Antibody Fv design against an XRE family transcriptional regulator

The target is an XRE family transcriptional regulator from Pseudomonadota.

Target sequence: MTTHAKPKATTKRMTPEEFKAEIQRRGWTYRALAERWDVSDNWISKIARNENRPLHWDDAVRGLPMVMK

Starting Fv, numbered sequentially along each chain: VH: QVQLQQPGAELVKPGASVKLSCKASGYTFTESIIHWVKQRPGRGLEWIGRIVIEEGDAKYNEKFKSKATLTVDKPSSTAYMQLSSLTSEDSAVYYCARVPGPPYEYFDYWGQGTTVTVSS VL: QAVVTQESALTTSPGETVTLTCRSSTGAVTEGHFANWVQEKPDHLFTGLIGGTSNRVPGVPARFSGSLIGNKAALTITGAQTEDEAIYFCALRSGTVWVFGGGTKLTVL

The two are predicted to dock like this:
């Protein structure tokens, strides 16, 4: 069972470590996100490492449904 | 602010190729995805394909794989679509449209369209 | 490839609420189809309204809202205005492929 959470605006950018950890906590891989968002996992990796990442990416990660394992 | 600028018209002969441009301004070009859409009267809109600007990664509607080639020139903030082996079926208005990336999965800004007319 | 179906035409009046729908031939429309709504005005003036089912493009008036109703995506205009007279296209994504509907001509009288 998956739920769709709406993205929320945020005032704080996650660090690269926090961004990666939040993706993992929600049960996602970069490859799975690349498929969901129709982008490359290389681009997601670059975005994750970018300390000045546009905040819509953080909103997108915070809005990911939890994937039950 | 965000603008996608396209030439208004191209008149071309059957069998030729044409390269359509889409010049982006008012935002960071490499942070977006450019889609291409064909419009013919009475036929609605057909999705041709899209290119992820940062990676130059293009994907196509199967109907257009042998017809269209998508490329990008990052320094000039310009996306291109080349249409090959033109026939009268390729006469249409062609739009570029932006998707800013997740979670905002919307075609928010559209170019004005380039009218391609294929005639002998 | 899926066929995306919209009402061909709808008529409403200023101040009324109208709902446009978007159906897929392959089954129920879900959040995973990222339903988009785009407005076309003369001459070939395209403006994005909604994407990802319900996310309003910045600057789009609040009277435009997107949702899923039953098995369809829906665009609701709450308090239609005369300038809302236009053609409205929906688009759905499956995998990497987008399919546009045939468009709904909305007349506001």

All structures and binding changes here are computed predictions, not measurements.

Step 1. The substitution is P to R at heavy-chain position 102, in CDR-H3. The proline rests against target W37 and W57, and its backbone hydrogen-bonds to target H56. Predicted binding places the variant far below the starting design, which remains the current lead. No reliable pose emerges, perhaps because a flexible, charged side chain cannot replace a compact ring against tryptophans.

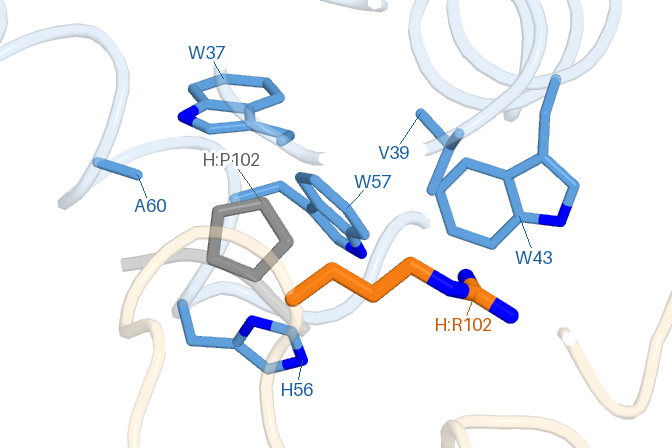
P to R at heavy-chain 102, with the old side chain gray, the new one orange, and target residues including W37, H56 and W57 blue. Dashes in these pictures mark polar contacts in a single prediction; the discussion ignores those that don't recur across predictions.

Step 2. G to R at light-chain position 95, in CDR-L3, replaces a residue with no stable target contact. The model says this strengthens the interface, and the variant becomes the current lead. The arginine only grazes target E35, so the benefit may come from charge attraction more than packing.

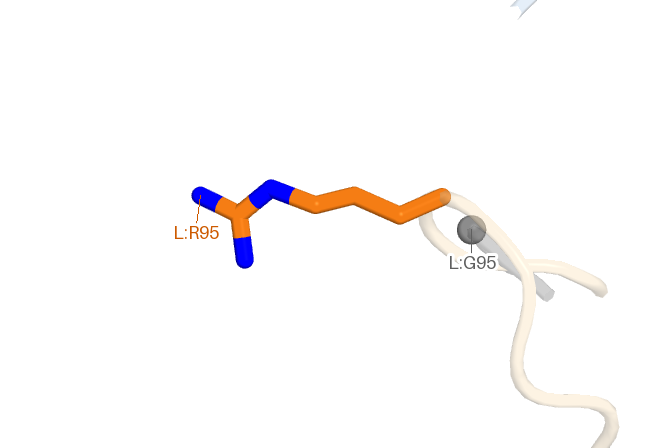
G to R at light-chain 95, with no target residue near enough to draw.

Step 3. Consider Y to R at heavy-chain position 104, where the CDR-H3 tyrosine brushes target H56. Predicted binding worsens sharply. Arginine also brushes H56, but heavy-chain P102 and P103 lose their hydrogen bond and packing there, and heavy-chain E55 loses its salt bridge to target K46. The damage appears indirect.

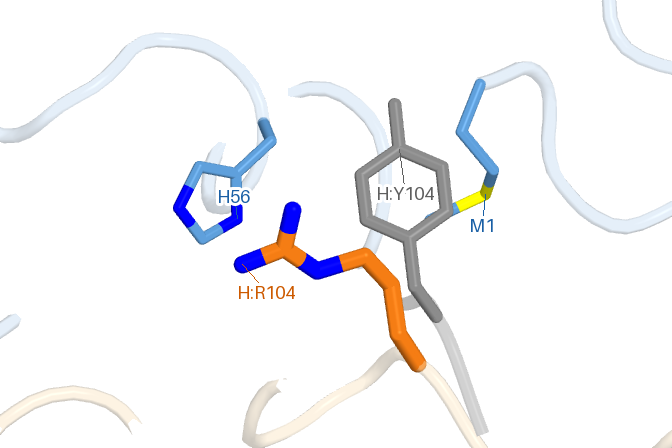
Y to R at heavy-chain 104, with target M1 and H56.

Step 4. E to Q at heavy-chain position 31, in CDR-H1, accompanies P to L at heavy-chain position 102. The glutamate skims target W43 and P54, while the proline contacts target W37, V39, H56 and W57. The pair ranks far below the current lead in computed binding. Its pose is uncertain, and neither substitution can be blamed separately.

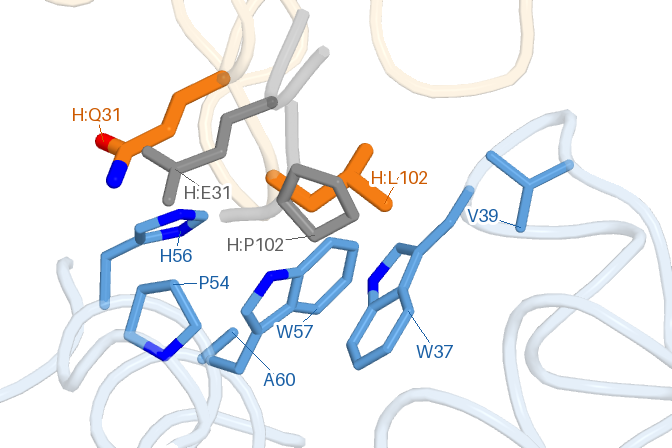
E to Q at heavy-chain 31 and P to L at 102, with target W37, P54, H56 and W57.

Step 5. P to S at heavy-chain position 103 comes with S to D at light-chain position 54, in CDR-L2. The proline lies against target P7, H56 and A60, and the original serine just reaches target K6. The model says the pair greatly weakens the interface. The Fv shifts, heavy-chain S103 meets target W37, and the hydrogen bond to target H56 disappears. A looser CDR-H3 could be responsible, though the substitutions are not separated.

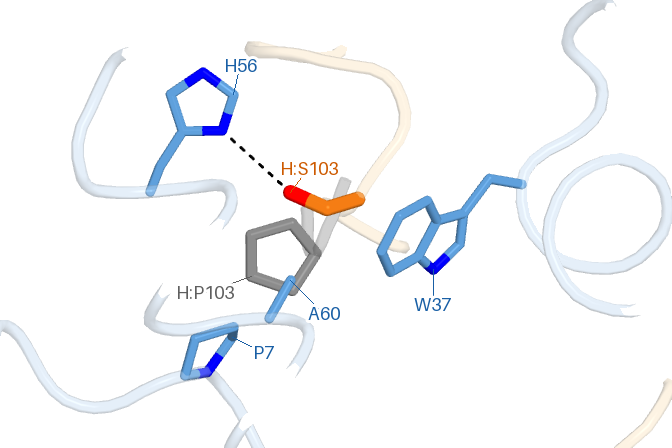
P to S at heavy-chain 103, with target P7, W37, H56 and A60.

Step 6. Consider E to Y at heavy-chain position 55, in CDR-H2. The glutamate hydrogen-bonds to target N42, leans on W43 and forms a salt bridge with K46. Expected binding falls steeply, with no dependable pose. A bulky, neutral ring probably cannot reproduce those polar contacts.

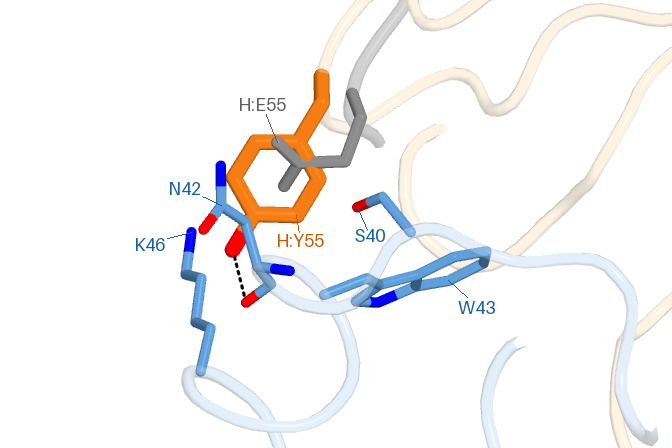
E to Y at heavy-chain 55, with target S40, N42, W43 and K46.

Step 7. P to L at heavy-chain position 103 replaces the ring touching target P7, H56 and A60. Predicted binding puts it below the current lead. Leucine reaches target W37, H56, W57 and A60, but the pose moves, and heavy-chain P102 loses its W37 packing and H56 hydrogen bond. The added bulk seems to displace its neighbor.

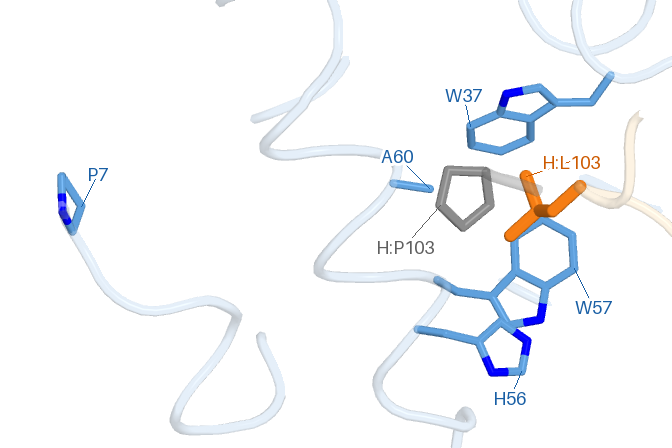
P to L at heavy-chain 103, with target P7, W37, H56, W57 and A60.

Step 8. F to Y at light-chain position 34, in CDR-L1, joins T to S at light-chain position 96, in CDR-L3. The old residues sit against target R36 and D38, respectively. The model leaves interface strength about the same, and the pair is not carried forward. Tyrosine keeps the R36 contact and serine hydrogen-bonds to D38, suggesting that conservative changes are tolerated here.

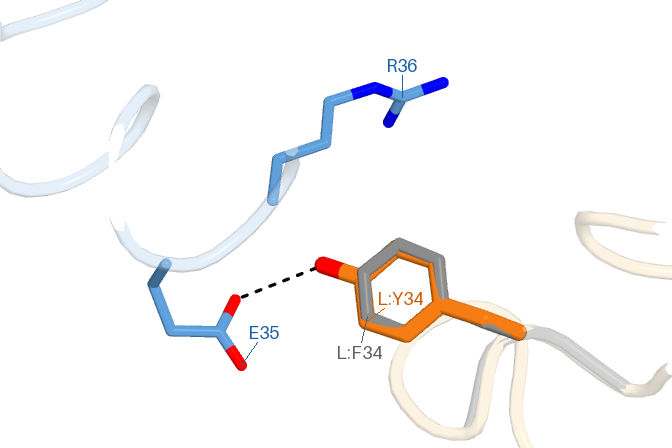
F to Y at light-chain 34, with target E35 and R36 and the old binder overlaid on the new pose.

Step 9. Consider D to N at heavy-chain position 57, a CDR-H2 residue in faint contact with target S40. Binding is predicted to worsen. Asparagine makes no lasting contact, although heavy-chain K59 gains a salt bridge to target D38. These contacts do not readily explain the decline.

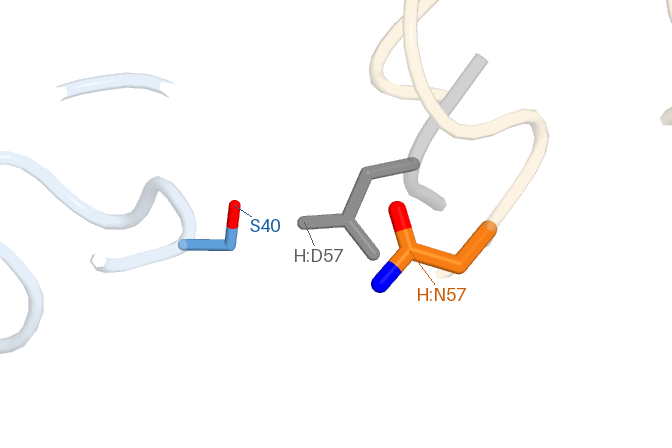
D to N at heavy-chain 57, with target S40.

Step 10. R to I at heavy-chain position 50, in CDR-H2, replaces a residue that forms a salt bridge with target D38 and hydrogen-bonds to its backbone. Computed binding lands far below the current lead, and the Fv cannot be placed with confidence. Isoleucine's side chain can make neither interaction, which likely explains the loss.

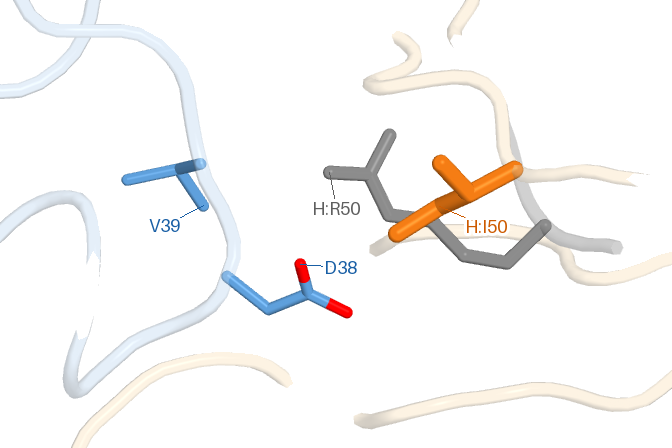
R to I at heavy-chain 50, with target D38 and V39.

Step 11. P to A at heavy-chain position 103 again changes the residue against target P7, H56 and A60. The model says the interface becomes much weaker. Alanine retains only A60, the pose shifts, and heavy-chain P102 loses its hydrogen bond to H56. Every replacement so far at 103 loses that bond, suggesting that proline holds the loop in shape.

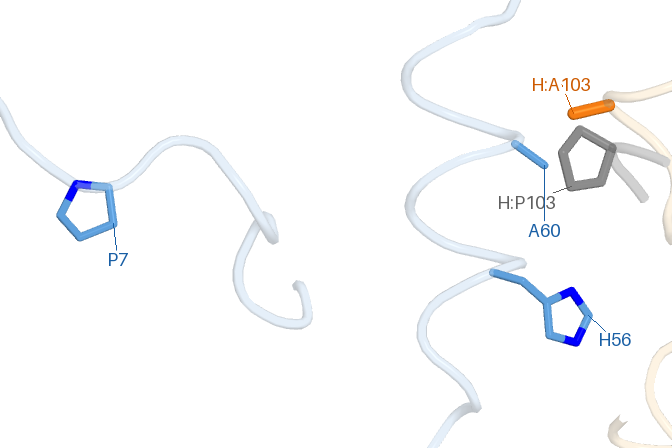
P to A at heavy-chain 103, with target P7, H56 and A60.

Step 12. Consider R to Y at heavy-chain position 50 with N to T at light-chain position 55, in CDR-L2. The arginine grips target D38, and the asparagine grazes target H4 and K6. Predicted binding is far worse, with no settled pose. Losing the charge pair with D38 would fit step 10, but the light-chain substitution may contribute.

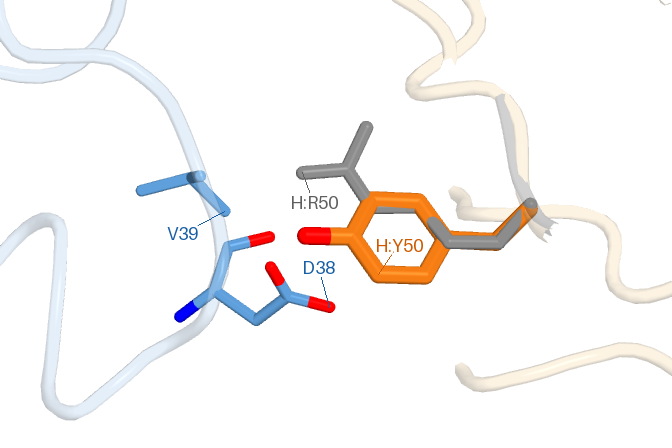
R to Y at heavy-chain 50, with target D38 and V39 and the variant overlaid on the earlier pose.

Step 13. P to S at heavy-chain position 102 replaces the residue that nestles against target W37, V39 and W57 and hydrogen-bonds to H56. The prediction places it below the current lead. Serine packs only against H56, and heavy-chain E55 loses its salt bridge to target K46. Since small serine and large arginine both fall short, proline's rigid, nonpolar ring probably matters more than size alone.

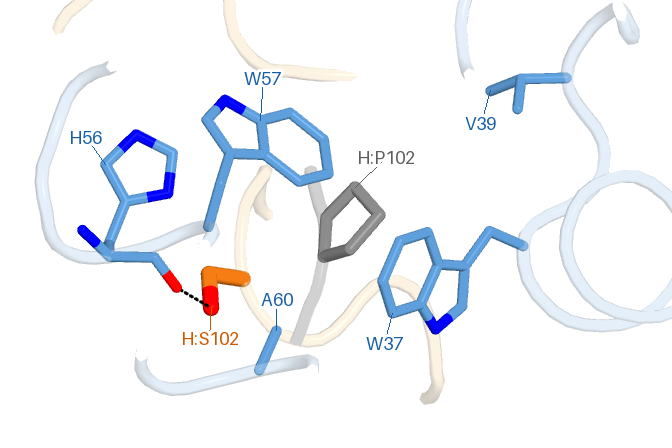
P to S at heavy-chain 102, with target W37, V39, H56, W57 and A60.

Step 14. G to L at heavy-chain position 101 accompanies Y to R at heavy-chain position 104, both in CDR-H3. The glycine has no persistent contact, and the tyrosine brushes target H56. The model says the pair strengthens the interface, and both enter the current lead. Leucine settles against target W43 and H56, while arginine has no steady partner. Heavy-chain E54 and E55 lose their salt bridges to target K46, but CDR-H2 gains contacts with target D38, V39 and S40. Because the arginine alone fares badly in step 3, the gain likely comes from leucine covering aromatic surface.

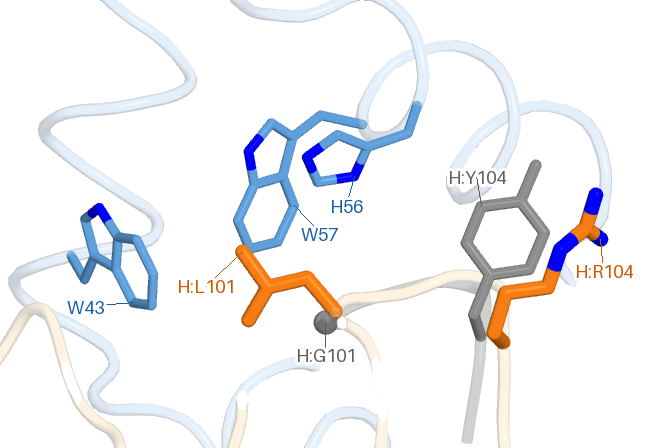
G to L at heavy-chain 101 and Y to R at 104, with target W43, H56 and W57.

Step 15. Consider P to M at heavy-chain position 102 with P to T at heavy-chain position 103. Between them, the prolines cover target W37, H56, W57 and A60. Modelled binding drops sharply. Methionine packs only against H56, threonine holds no contact, and heavy-chain L101 moves from H56 to W57. Removing both rings plausibly reshapes the loop.

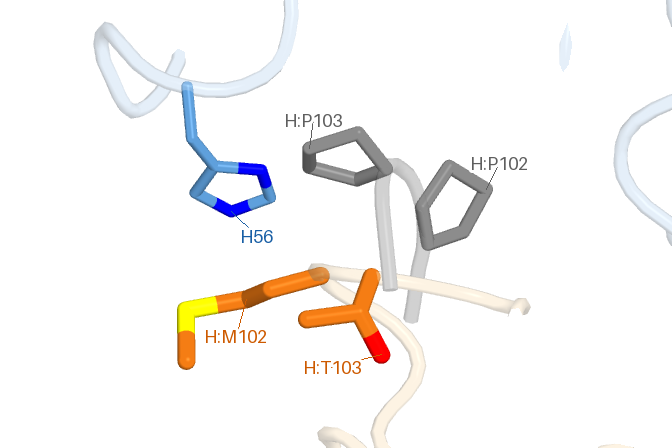
P to M at heavy-chain 102 and P to T at 103, with target H56 and the old binder overlaid on the new pose.

Step 16. R to L at light-chain position 93 comes with R to P at light-chain position 95. In CDR-L3, R93 hydrogen-bonds to the backbone of target E35 and R36, and R95 now packs against E35 and forms a salt bridge with it. Predicted binding falls far below the current lead. Neither replacement engages the target, and heavy-chain R50 loses its hydrogen bond to target D38. Together the arginines probably help orient the Fv.

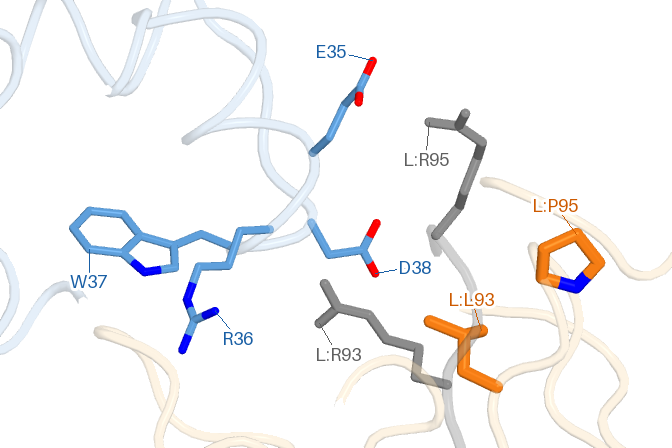
R to L at light-chain 93 and R to P at 95, with target E35, R36, W37 and D38.

Step 17. E to H at heavy-chain position 55 joins P to L at heavy-chain position 102. The glutamate now hydrogen-bonds to target S40 and rests on W43, while the proline contacts target W37, H56 and W57. The model says the interface is greatly weakened and offers no trustworthy pose. Both positions are sensitive in single substitutions, so either could be responsible.

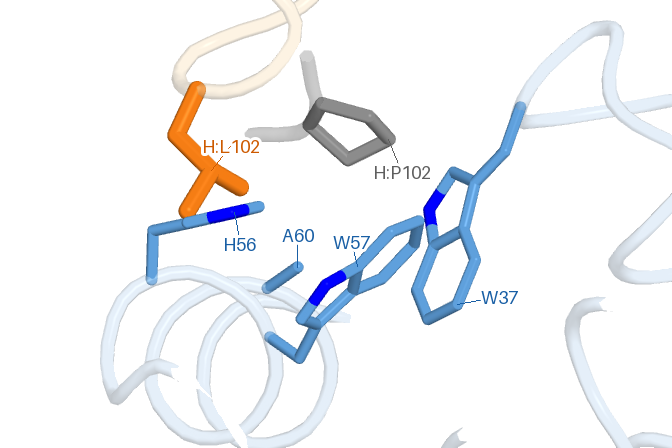
P to L at heavy-chain 102, with target W37, H56, W57 and A60 and the variant overlaid on the earlier pose.

Step 18. Consider F to Q at light-chain position 34 with R to T at light-chain position 95. The phenylalanine lies against target R36, and the arginine pairs with target E35. Binding is expected to worsen. Glutamine hydrogen-bonds to the R36 backbone, threonine finds no stable contact, and light-chain R93 gains a salt bridge to target D38. These gains apparently do not repay the lost aromatic packing and E35 charge pair.

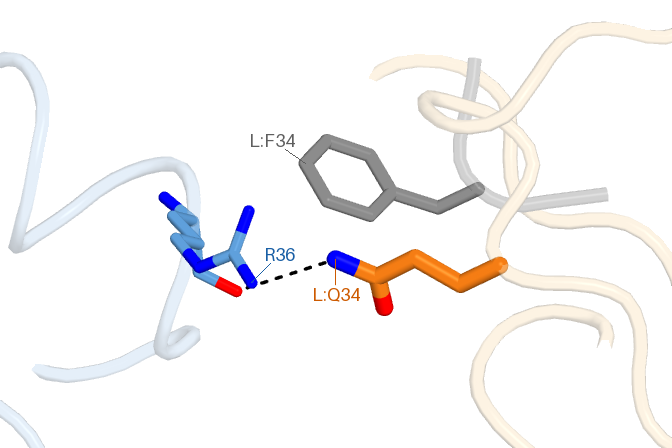
F to Q at light-chain 34, with target R36.

The best design overall comes from step 14 and carries G to R at light-chain position 95, G to L at heavy-chain position 101 and Y to R at heavy-chain position 104. Its predicted binding is far better than the starting design's, with moderate confidence in the modelled interface.

Final design: VH: QVQLQQPGAELVKPGASVKLSCKASGYTFTESIIHWVKQRPGRGLEWIGRIVIEEGDAKYNEKFKSKATLTVDKPSSTAYMQLSSLTSEDSAVYYCARVPLPPREYFDYWGQGTTVTVSS VL: QAVVTQESALTTSPGETVTLTCRSSTGAVTEGHFANWVQEKPDHLFTGLIGGTSNRVPGVPARFSGSLIGNKAALTITGAQTEDEAIYFCALRSRTVWVFGGGTKLTVL

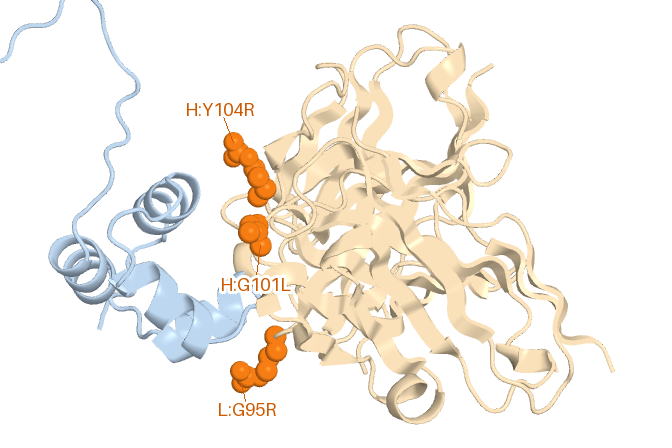
The final complex, with the target pale blue, the binder pale orange and side chains that differ from the start as orange spheres.

Against the target's aromatic surface of W37, W43, H56 and W57, the predictions favor a rigid, nonpolar CDR-H3, with leucine at heavy-chain 101 and prolines at 102 and 103. Heavy-chain V52, E54 and E55 also cover target W43, and E55 adds a hydrogen bond to target S40.

Along target E35 to D38, they mostly favor basic partners: heavy-chain R50 and K59 for D38, light-chain R95 for E35, and light-chain R93 for the backbone. Target R36 takes an aromatic ring at light-chain 34 and an acid at heavy-chain 105.

The predictions argue against replacing either proline, removing the contacting arginines, or putting a bulky ring at heavy-chain 55. They also disfavor asparagine at heavy-chain 57, and support arginine at heavy-chain 104 only alongside L101.